Researcher: A tyrosine on a target loop stands out among the helices and loops of this site. The target is a Treponema hydrolase of the haloacid dehalogenase-like family, and the binder is a 79-residue minibinder.

Target sequence: MKQYTSYLFDMGSTLLEFHNSKWNESEILKNGHKRMTSHISGIYGQSIADKIDKEVILPWYDYVEKERKIKRLEYRICEALFLKFGELGIHISYNEIIEILKKDYLDFYNYAHPNEGVIDCLKFLKEKKCKIGVVSNIMYPKEIYLEIFKREGLDLFIDNYTFSYENTYMKPHSSIFLRALMSLNAKISETLMVGDNEKVDVIGAKAVGLKTCLYDKDKKYKQHQADFYINNFMELIDN

Starting binder: MPKILDLSKYKGKRIIVGPEIVAYEYDPETKEYYYILVYVVLKLDKEGYIIDLSLIEKVVPESEFPEEYLEPSVIVIVE

This is the structural model for those sequences.
């Protein structure tokens, strides 16, 4: 495979696997919701928890289901929680907001692990002095994901994180890719975008002139428009 | 296929790239749909690195939406 001087990686289903194939996703999400509301109730009482749930959490879930991918904007969940708790007479800290949201995300947070070959690949690229960035659509605060990168030993290889929660528009909008390139001080022509989603990662990055690699560990794509195709991360560094 | 952006043509320049459609919504006050368009404003140094990036959002009623907005363009800003 052609060598590049910089690499942009998607996070979910690319660097990190968040989903156990044996899960019922509906049940996992329901359990997260219950953990979160129970946590709020345990600290602030049931009346507060019910109001936060009705007026912030449930509208947030509805936005994620119906609007998020259409508008390409992340819901400002941290700000919404802060403001609603404030209306209820509670000055909630940012750290407590993170803990509340982590209860919702806990199953994914605990399951998250590097895909096969990721660590060795990133180590090789760093030894070659390549610039390494992450470009990810995230609906939770970045701190939750940065904890995972540190826990799994990946943070040492990453030069920059560009997250949709911190960026105005999510992939496949051109601005998130261009911001990632700017933050890495990297040229488009010397950068490879690696991701698992044809529409979001491959087509999105191609539109801004990036070369693309589709990572397809489960061989689910029969057709694609990526410049390169891999199902094992070590293929990125094969000659 | 969308047009591929070639930044090498714009070294040392400030450019506007877009638009990209990010929303199509109903306005109950005007009783018509509108588009939200986003442009990316870039400043490139003489070596072709991106040194500044900002966004411009524009609301366009459906009745005023030109078909050429379906394909993004590049506009050079004279400084």
């Amino acid at each position: 495979m052609k060598q590049y001087t910089s690499y942009l990686f998607d996070m979910g289903s690319t660097l990190l696997e968040f989903h156990n194939s044996k899960w019922n996703e509906s049940e996992i999400l329901k359990n997260g919701h219950k953990r979160m509301t129970s946590h709020i109730s345990g600290i602030y009482g049931q009346s507060i928890a019910d109001k936060i749930d009705k007026e912030v959490i449930l509208p947030w879930y509805d936005y994620v289901e119906k609007e998020r991918k259409i508008k390409r904007l992340e819901y400002r969940i941290c700000e919404a929680l802060f403001l609603k708790f404030g209306e209820l007479g509670i000055h909630i800290s940012y750290n407590e907001i993170i803990e509340i949201l982590k209860k919702d995300y806990l199953d994914f947070y605990n399951y998250a692990h590097p895909n096969e070959g990721v660590i060795d690949c990133l180590k090789f690229l760093k030894e070659k002095k390549c610039k390494i960035g992450v470009v990810s659509n995230i609906m939770y605060p970045k701190e939750i994901y940065l904890e995972i990168f540190k826990r799994e030993g990946l943070d040492l290889f990453i030069d920059n994180y560009t997250f949709s929660y911190e960026n105005t528009y999510m992939k496949p909008h051109s601005s998130i890719f261009l911001r990632a390139l700017m933050s890495l001080n990297a040229k488009i022509s010397e950068t490879l975008m690696v991701g698992d989603n044809e529409k979001v990662d491959v087509i999105g990055a191609k539109a801004v002139g990036l070369k693309t690699c589709l990572y397809d560990k489960d061989k689910k794509y029969k057709q694609h428009q990526a410049d390169f195709y891999i199902n094992n991360f070590m293929e990125l560094i094969d000659n | 296929m969308p047009k591929i952006l070639d930044l090498s043509k714009y070294k040392g320049k400030r450019i506007i790239v877009g638009p990209e459609i990010v929303a199509y919504e109903y306005d109950p006050e005007t009783k018509e749909y509108y588009y939200i368009l986003v442009y990316v404003v870039l400043k490139l140094d003489k070596e072709g690195y991106i040194i500044d990036l900002s966004l411009i959002e524009k609301v366009v009623p459906e009745s005023e939406f030109p078909e050429e907005y379906l394909e993004p363009s590049v506009i050079v800003i004279v400084e």

How does the binder meet that tyrosine, Tyr169?

Modeller: Through Val22, Val38, Leu55 and Glu57, all on strands. Every structure and outcome here is computed, not measured.

Researcher: What happens with Lys11→Pro and Pro66→Lys?

Modeller: Together they are expected to help, and they enter the baseline. Both sit in binder loops with no lasting hold on the target before or after, so contacts don't explain the gain.

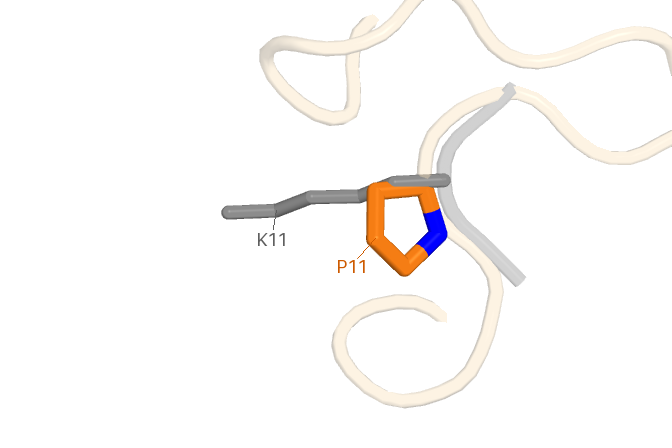
Position 11 in Lys11→Pro, with the old side chain gray, the new orange, and no target residue near enough to appear in blue. The close-ups each come from a single predicted structure, whose polar contacts are dashed; the text follows the consensus of the predictions, so the two can differ.

Researcher: And Glu25→Asp with Ile50→Lys?

Modeller: Predicted affinity is far lower, and the binder cannot be placed reliably. In the baseline, strand residue Glu25 forms a salt bridge with target Lys71, and loop residue Ile50 rests on target Leu178 and Met182. Aspartate may fall short of the lysine, while Lys50 would bring charge to a greasy patch.

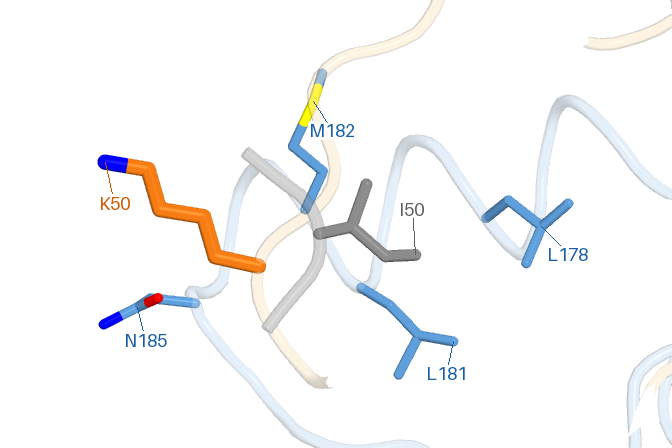
Ile50→Lys beside target Leu178, Leu181, Met182 and Asn185.

Researcher: How about Leu5→Gly and Glu20→Pro?

Modeller: The calculation strongly disfavors them and leaves the binding arrangement uncertain. Leu5, in the opening loop, lies against target Val208 and makes a backbone hydrogen bond with Ala207. Glu20, on a strand, touches target His173 and hydrogen-bonds to Ser174, including its backbone. Glycine may loosen the loop, and proline lacks a hydrogen-bonding side chain and could distort the strand.

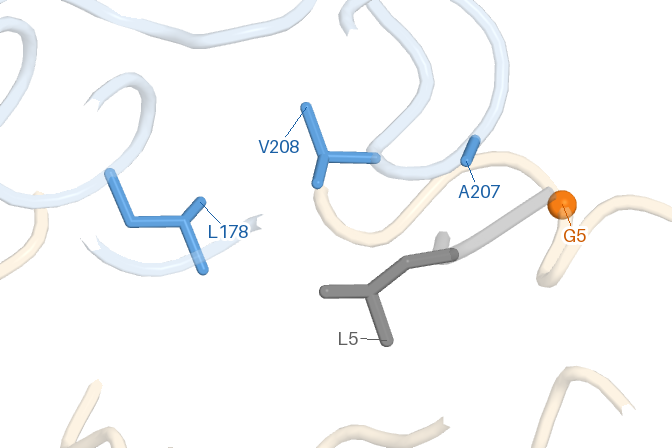
Leu5→Gly near target Leu178, Ala207 and Val208.

Researcher: What do Leu7→Val and Glu25→Trp do?

Modeller: The modelled interface deteriorates. Valine keeps this loop position's contact with target Ile188, but tryptophan gives up the Lys71 salt bridge and finds no stable partner. That is a plausible cost, though binder Leu5 and Leu55 also lose contacts while Asp6 and Ser8 gain some.

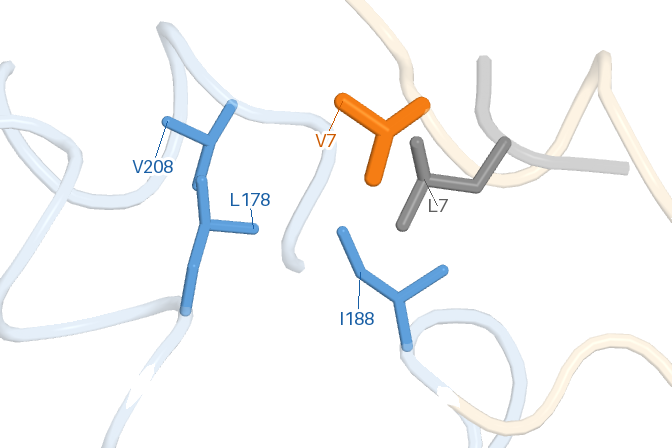
Leu7→Val with target Leu178, Ile188 and Val208.

Researcher: Suppose we take Leu5→Ala and Leu55→Phe.

Modeller: That pair is predicted to diminish binding. Ala5 retains the backbone bond to target Ala207 but no longer reaches Val208. Strand position 55 keeps target Thr168 and trades Tyr169 for Ser175, and binder Glu57 loses its packing against Tyr169 too. The bulkier ring may disturb the fit around the tyrosine.

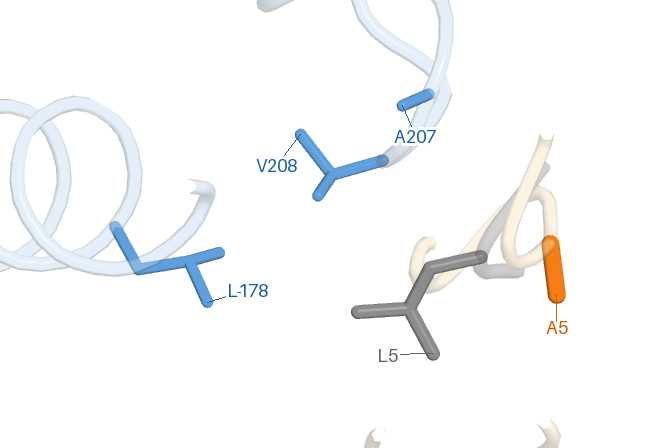
Leu5→Ala alongside target Leu178, Ala207 and Val208.

Researcher: Where do Ala23→Gln and Ile36→Lys lead?

Modeller: Predicted affinity is higher, and the baseline takes both. Neither strand position had a persistent contact; now Gln23 grazes target Lys71 and Lys36 brushes Tyr169. Longer polar side chains may suit this rim, but such faint contacts explain little. The opening loop also shifts, with binder Ile4 reaching target Lys206 and Leu7 moving from Ile188 to Leu178.

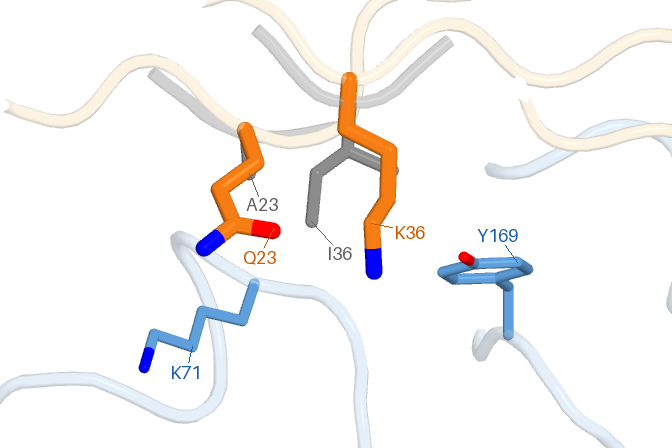
Ala23→Gln and Ile36→Lys with target Lys71 and Tyr169.

Researcher: What about Asp6→Arg and Leu53→Thr?

Modeller: They are expected to hurt badly, and no dependable complex emerges. Asp6, in the opening loop, only skims target Val208 and Gly209, whereas Leu53 reaches from its strand across Leu178, Arg179 and Met182 on a target helix. Smaller, polar threonine probably covers that surface poorly, though the arginine may contribute.

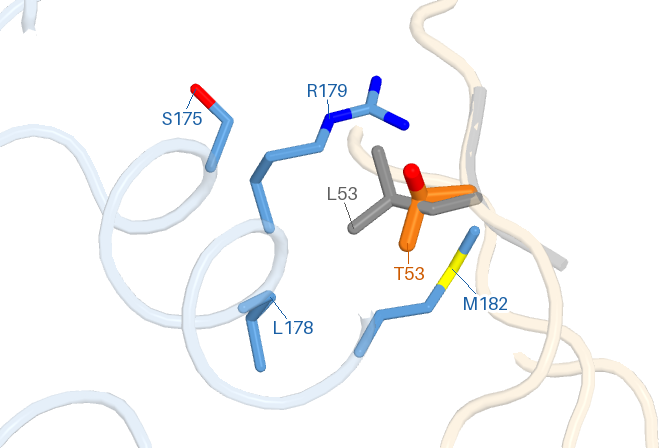
Leu53→Thr facing target Ser175, Leu178, Arg179 and Met182.

Researcher: How do Lys3→Arg and Tyr49→Trp fare?

Modeller: The modelled interface deteriorates sharply. Yet both loop positions keep their partners: position 3 still grazes target Ala207, and Trp49 lies along Asn185, Ala186 and Lys187 as tyrosine does. Binder Met1, Ile4 and Leu7 lose contacts while Leu5 regains one, so the opening loop may be displaced, but the size of the drop is unexplained.

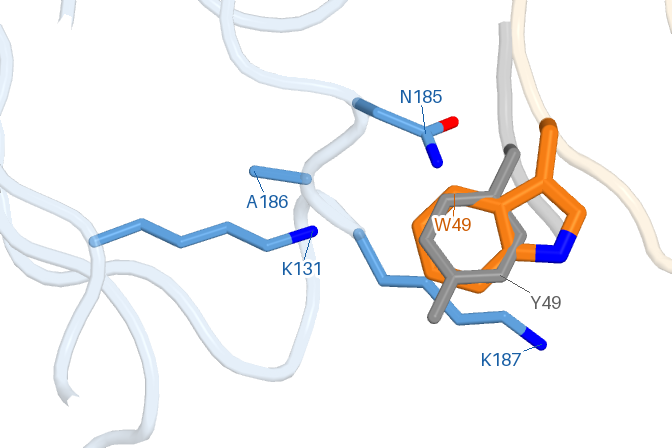
Tyr49→Trp beside target Lys131, Asn185, Ala186 and Lys187.

Researcher: Take Pro2→Ala with Glu20→Gln.

Modeller: The calculation disfavors this pair. Near the chain's start, Pro2 nestles against target Ile203, which alanine hardly reaches. Gln20 preserves the His173 contact and the hydrogen bonds to Ser174. The cost could lie in the lost proline packing or the lost negative charge.

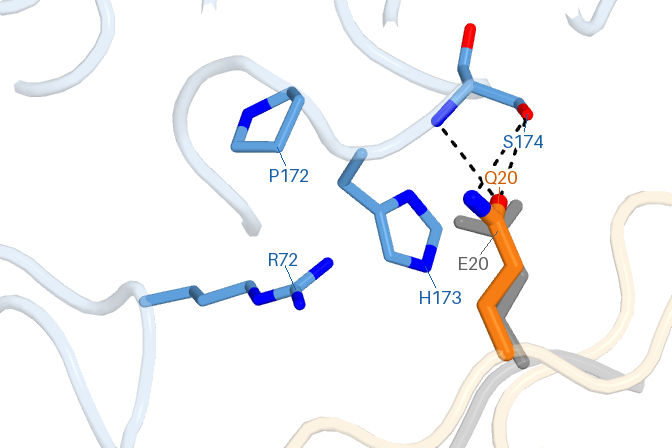
Glu20→Gln among target Arg72, Pro172, His173 and Ser174.

Researcher: What comes of Gln23→Ala and Leu42→Ile?

Modeller: Predicted affinity is essentially unchanged, and the baseline stands. Ala23 drops the faint touch on target Lys71, suggesting that it matters little. On its strand, Ile42 meets target Leu178 as leucine does, so either hydrophobic shape seems acceptable.

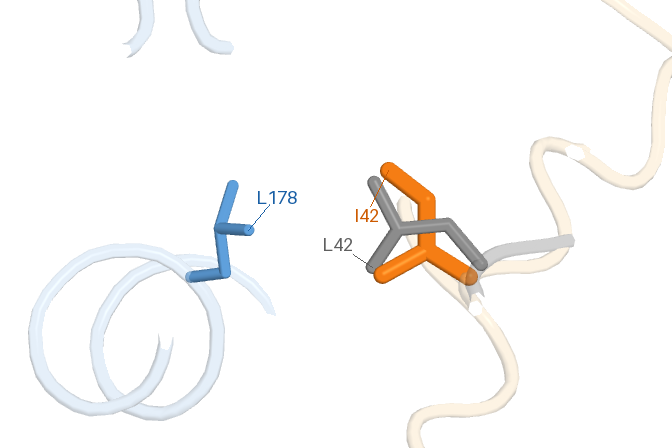
Leu42→Ile next to target Leu178.

Researcher: And Asp6→Pro together with Glu20→Arg?

Modeller: They are predicted to diminish binding greatly, with the binder's position left in doubt. Proline restricts the loop where Asp6 skims target Val208 and Gly209. Arginine puts a long, positive side chain where glutamate accepts hydrogen bonds from target Ser174, and nearby target Arg72 may repel it.

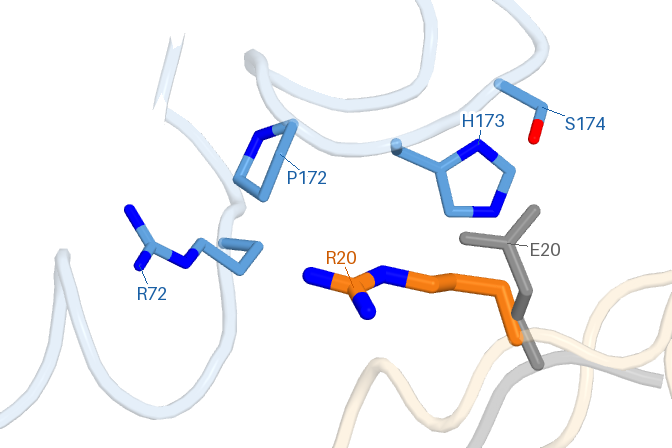
Glu20→Arg near target Arg72, Pro172, His173 and Ser174.

Researcher: What is the result of Glu20→Ser and Leu53→Ile?

Modeller: The modelled interface holds about level, so neither is kept. Ser20 gives up the bonds to target Ser174 but forms one with His173, while binder Val38 loses touch with that histidine. Ile53 still covers target Leu178, Arg179 and Met182. Position 20 apparently can manage without a charge, given another polar partner.

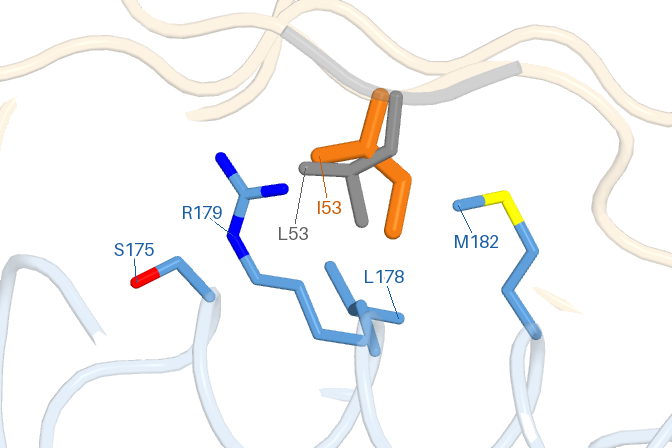
Leu53→Ile against target Ser175, Leu178, Arg179 and Met182.

Researcher: How about Ile4→Val and Val22→Asn?

Modeller: The calculation has no real preference, so the baseline stays. The shorter Val4 leaves target Lys206 and just brushes Ala207. Asn22 sits against target Tyr169 as valine does, which suggests that this strand position accepts a small, neutral polar group.

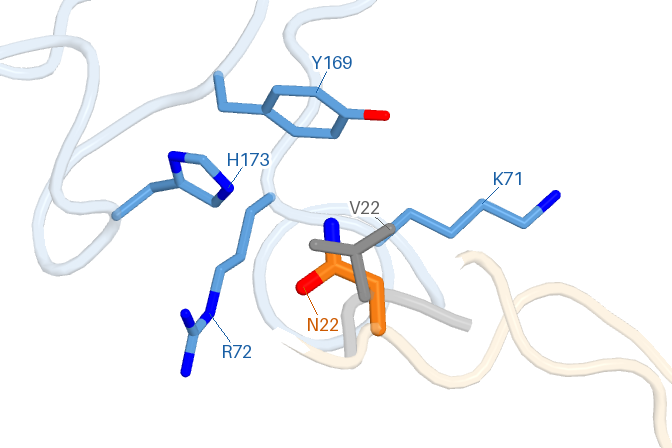
Val22→Asn with target Lys71, Arg72, Tyr169 and His173.

Researcher: What do Ile16→Glu and Val38→Thr bring?

Modeller: The modelled interface improves, and both join the baseline. Strand position 16 has no regular target partner either way. Thr38 keeps valine's contact with target Tyr169 and turns simple packing against His173 into a hydrogen bond. Adding a hydroxyl at nearly the same size is a plausible reason, though the trial doesn't separate the changes. In this baseline, binder Glu20 also forms a salt bridge with target Arg72.

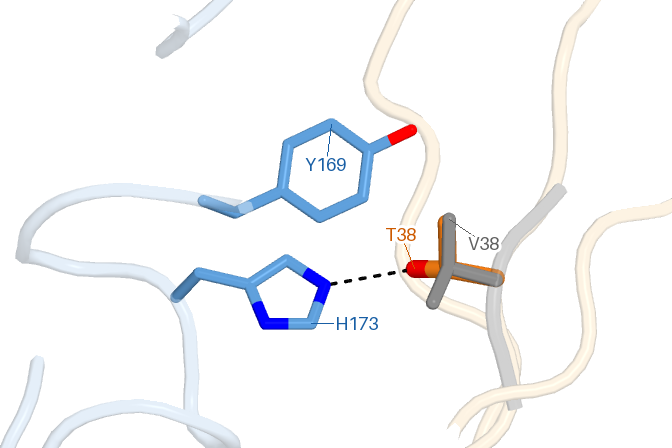
Val38→Thr beside target Tyr169 and His173.

Researcher: What happens with Lys3→Arg and Glu20→Arg?

Modeller: Predicted affinity falls steeply, and no trustworthy arrangement is found. Lys3 has only a glancing contact with target Ala207. Arg20 would replace the attraction to target Arg72 with like charges, an appealing explanation, although Arg3 also appears in an earlier large loss.

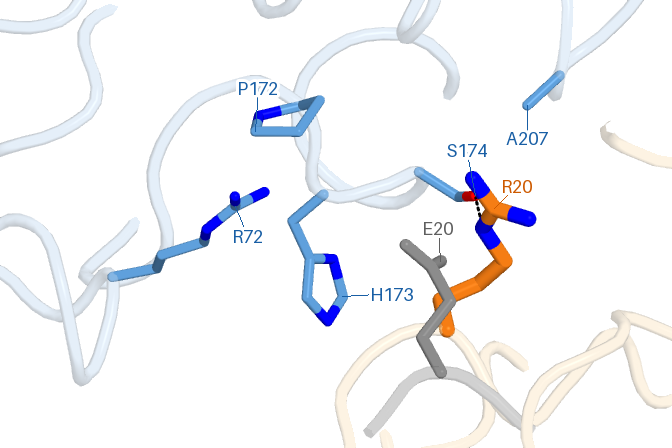
Glu20→Arg with target Arg72, His173, Ser174 and Ala207.

Researcher: And Glu20→Ile with Ile21→Gly?

Modeller: These are heavily disfavored by the calculation, which cannot settle on a complex. Isoleucine's side chain can supply neither the salt bridge to target Arg72 nor the hydrogen bonds to Ser174. Ile21 only grazes Arg72, but glycine there could weaken the binder's strand.

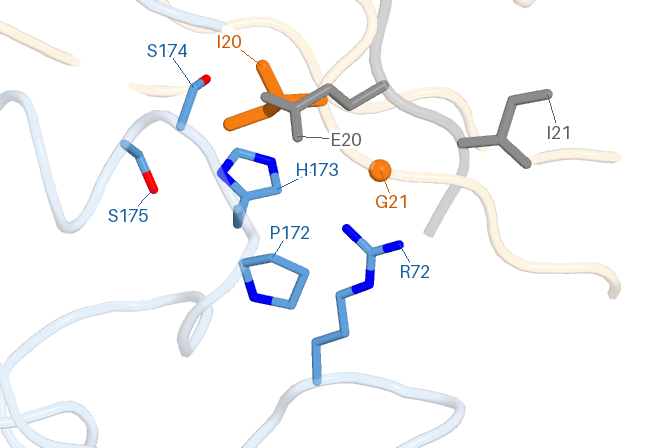
Glu20→Ile and Ile21→Gly near target Arg72, His173 and Ser174.

Researcher: How does Pro2→His do with Ile50→Phe?

Modeller: The pair is expected to hurt severely, and the binder's placement becomes unreliable. In the baseline, Pro2 rests against target Ile203 and Gln225, and Ile50 fits among target Leu178, Leu181, Met182 and Ile188. Phenylalanine is hydrophobic but may be too bulky there, and histidine may not reproduce proline's compact fit.

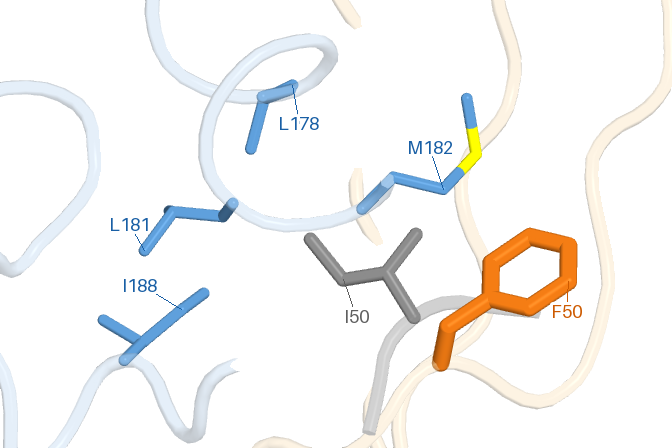
Ile50→Phe amid target Leu178, Leu181, Met182 and Ile188.

Researcher: What about Glu20→Arg and Val22→Glu?

Modeller: Predicted affinity is much lower, with no credible binding geometry. Arg20 again would face target Arg72 in place of a salt bridge, and Glu22 would put a charge where valine lies against target Tyr169. An acid two positions along evidently offers no rescue.

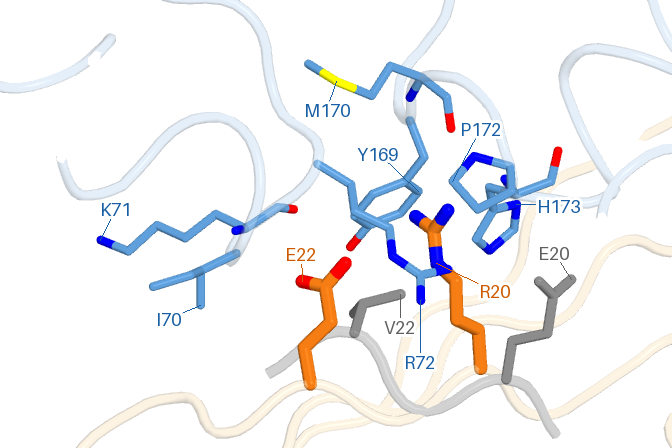
Glu20→Arg and Val22→Glu near target Lys71, Arg72, Tyr169 and His173.

Researcher: Which design is best overall?

Modeller: The one carrying Lys11→Pro, Ile16→Glu, Ala23→Gln, Ile36→Lys, Val38→Thr and Pro66→Lys. Its predicted affinity is far higher than the starting design's, and its interface is modelled with confidence.

Final binder: MPKILDLSKYPGKRIEVGPEIVQYEYDPETKEYYYKLTYVVLKLDKEGYIIDLSLIEKVVPESEFKEEYLEPSVIVIVE

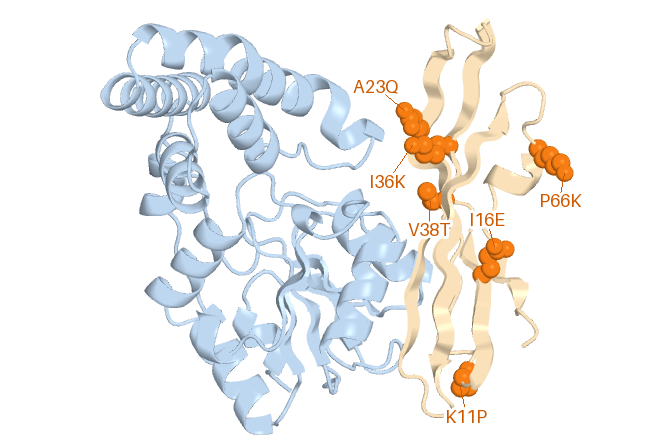
The whole final complex, with the target pale blue, the binder pale orange and side chains differing from the start as orange spheres.

Researcher: So what does this target want from a binder?

Modeller: The predictions favor aliphatic side chains over the target's hydrophobic patch around Leu178 and Met182: isoleucine at binder position 50, and leucine or isoleucine at 42 and 53, supported by Leu7 and Val40.

Around target Arg72, His173 and Ser174, they favor hydrogen bonding, with Thr38 and Glu20 on the binder, though serine at 20 is tolerated. Target Tyr169 is met by valine or asparagine at 22, along with Thr38, Leu55 and Glu57. At the edges, binder Tyr49 lies along the target's Asn185 to Lys187 loop, Pro2 meets Ile203, and the backbone at 5 and 7 bonds to Ala207 and Val208.

Because changes come in pairs, what to avoid is an inference. The calculation disfavors designs with arginine, proline or isoleucine at 20, lysine or phenylalanine at 50, threonine at 53, or a charge at 22. It also disfavors those with larger rings at 49 or 55, a shortened Leu5, arginine at 3, or a replacement for Pro2, Asp6 or Glu25.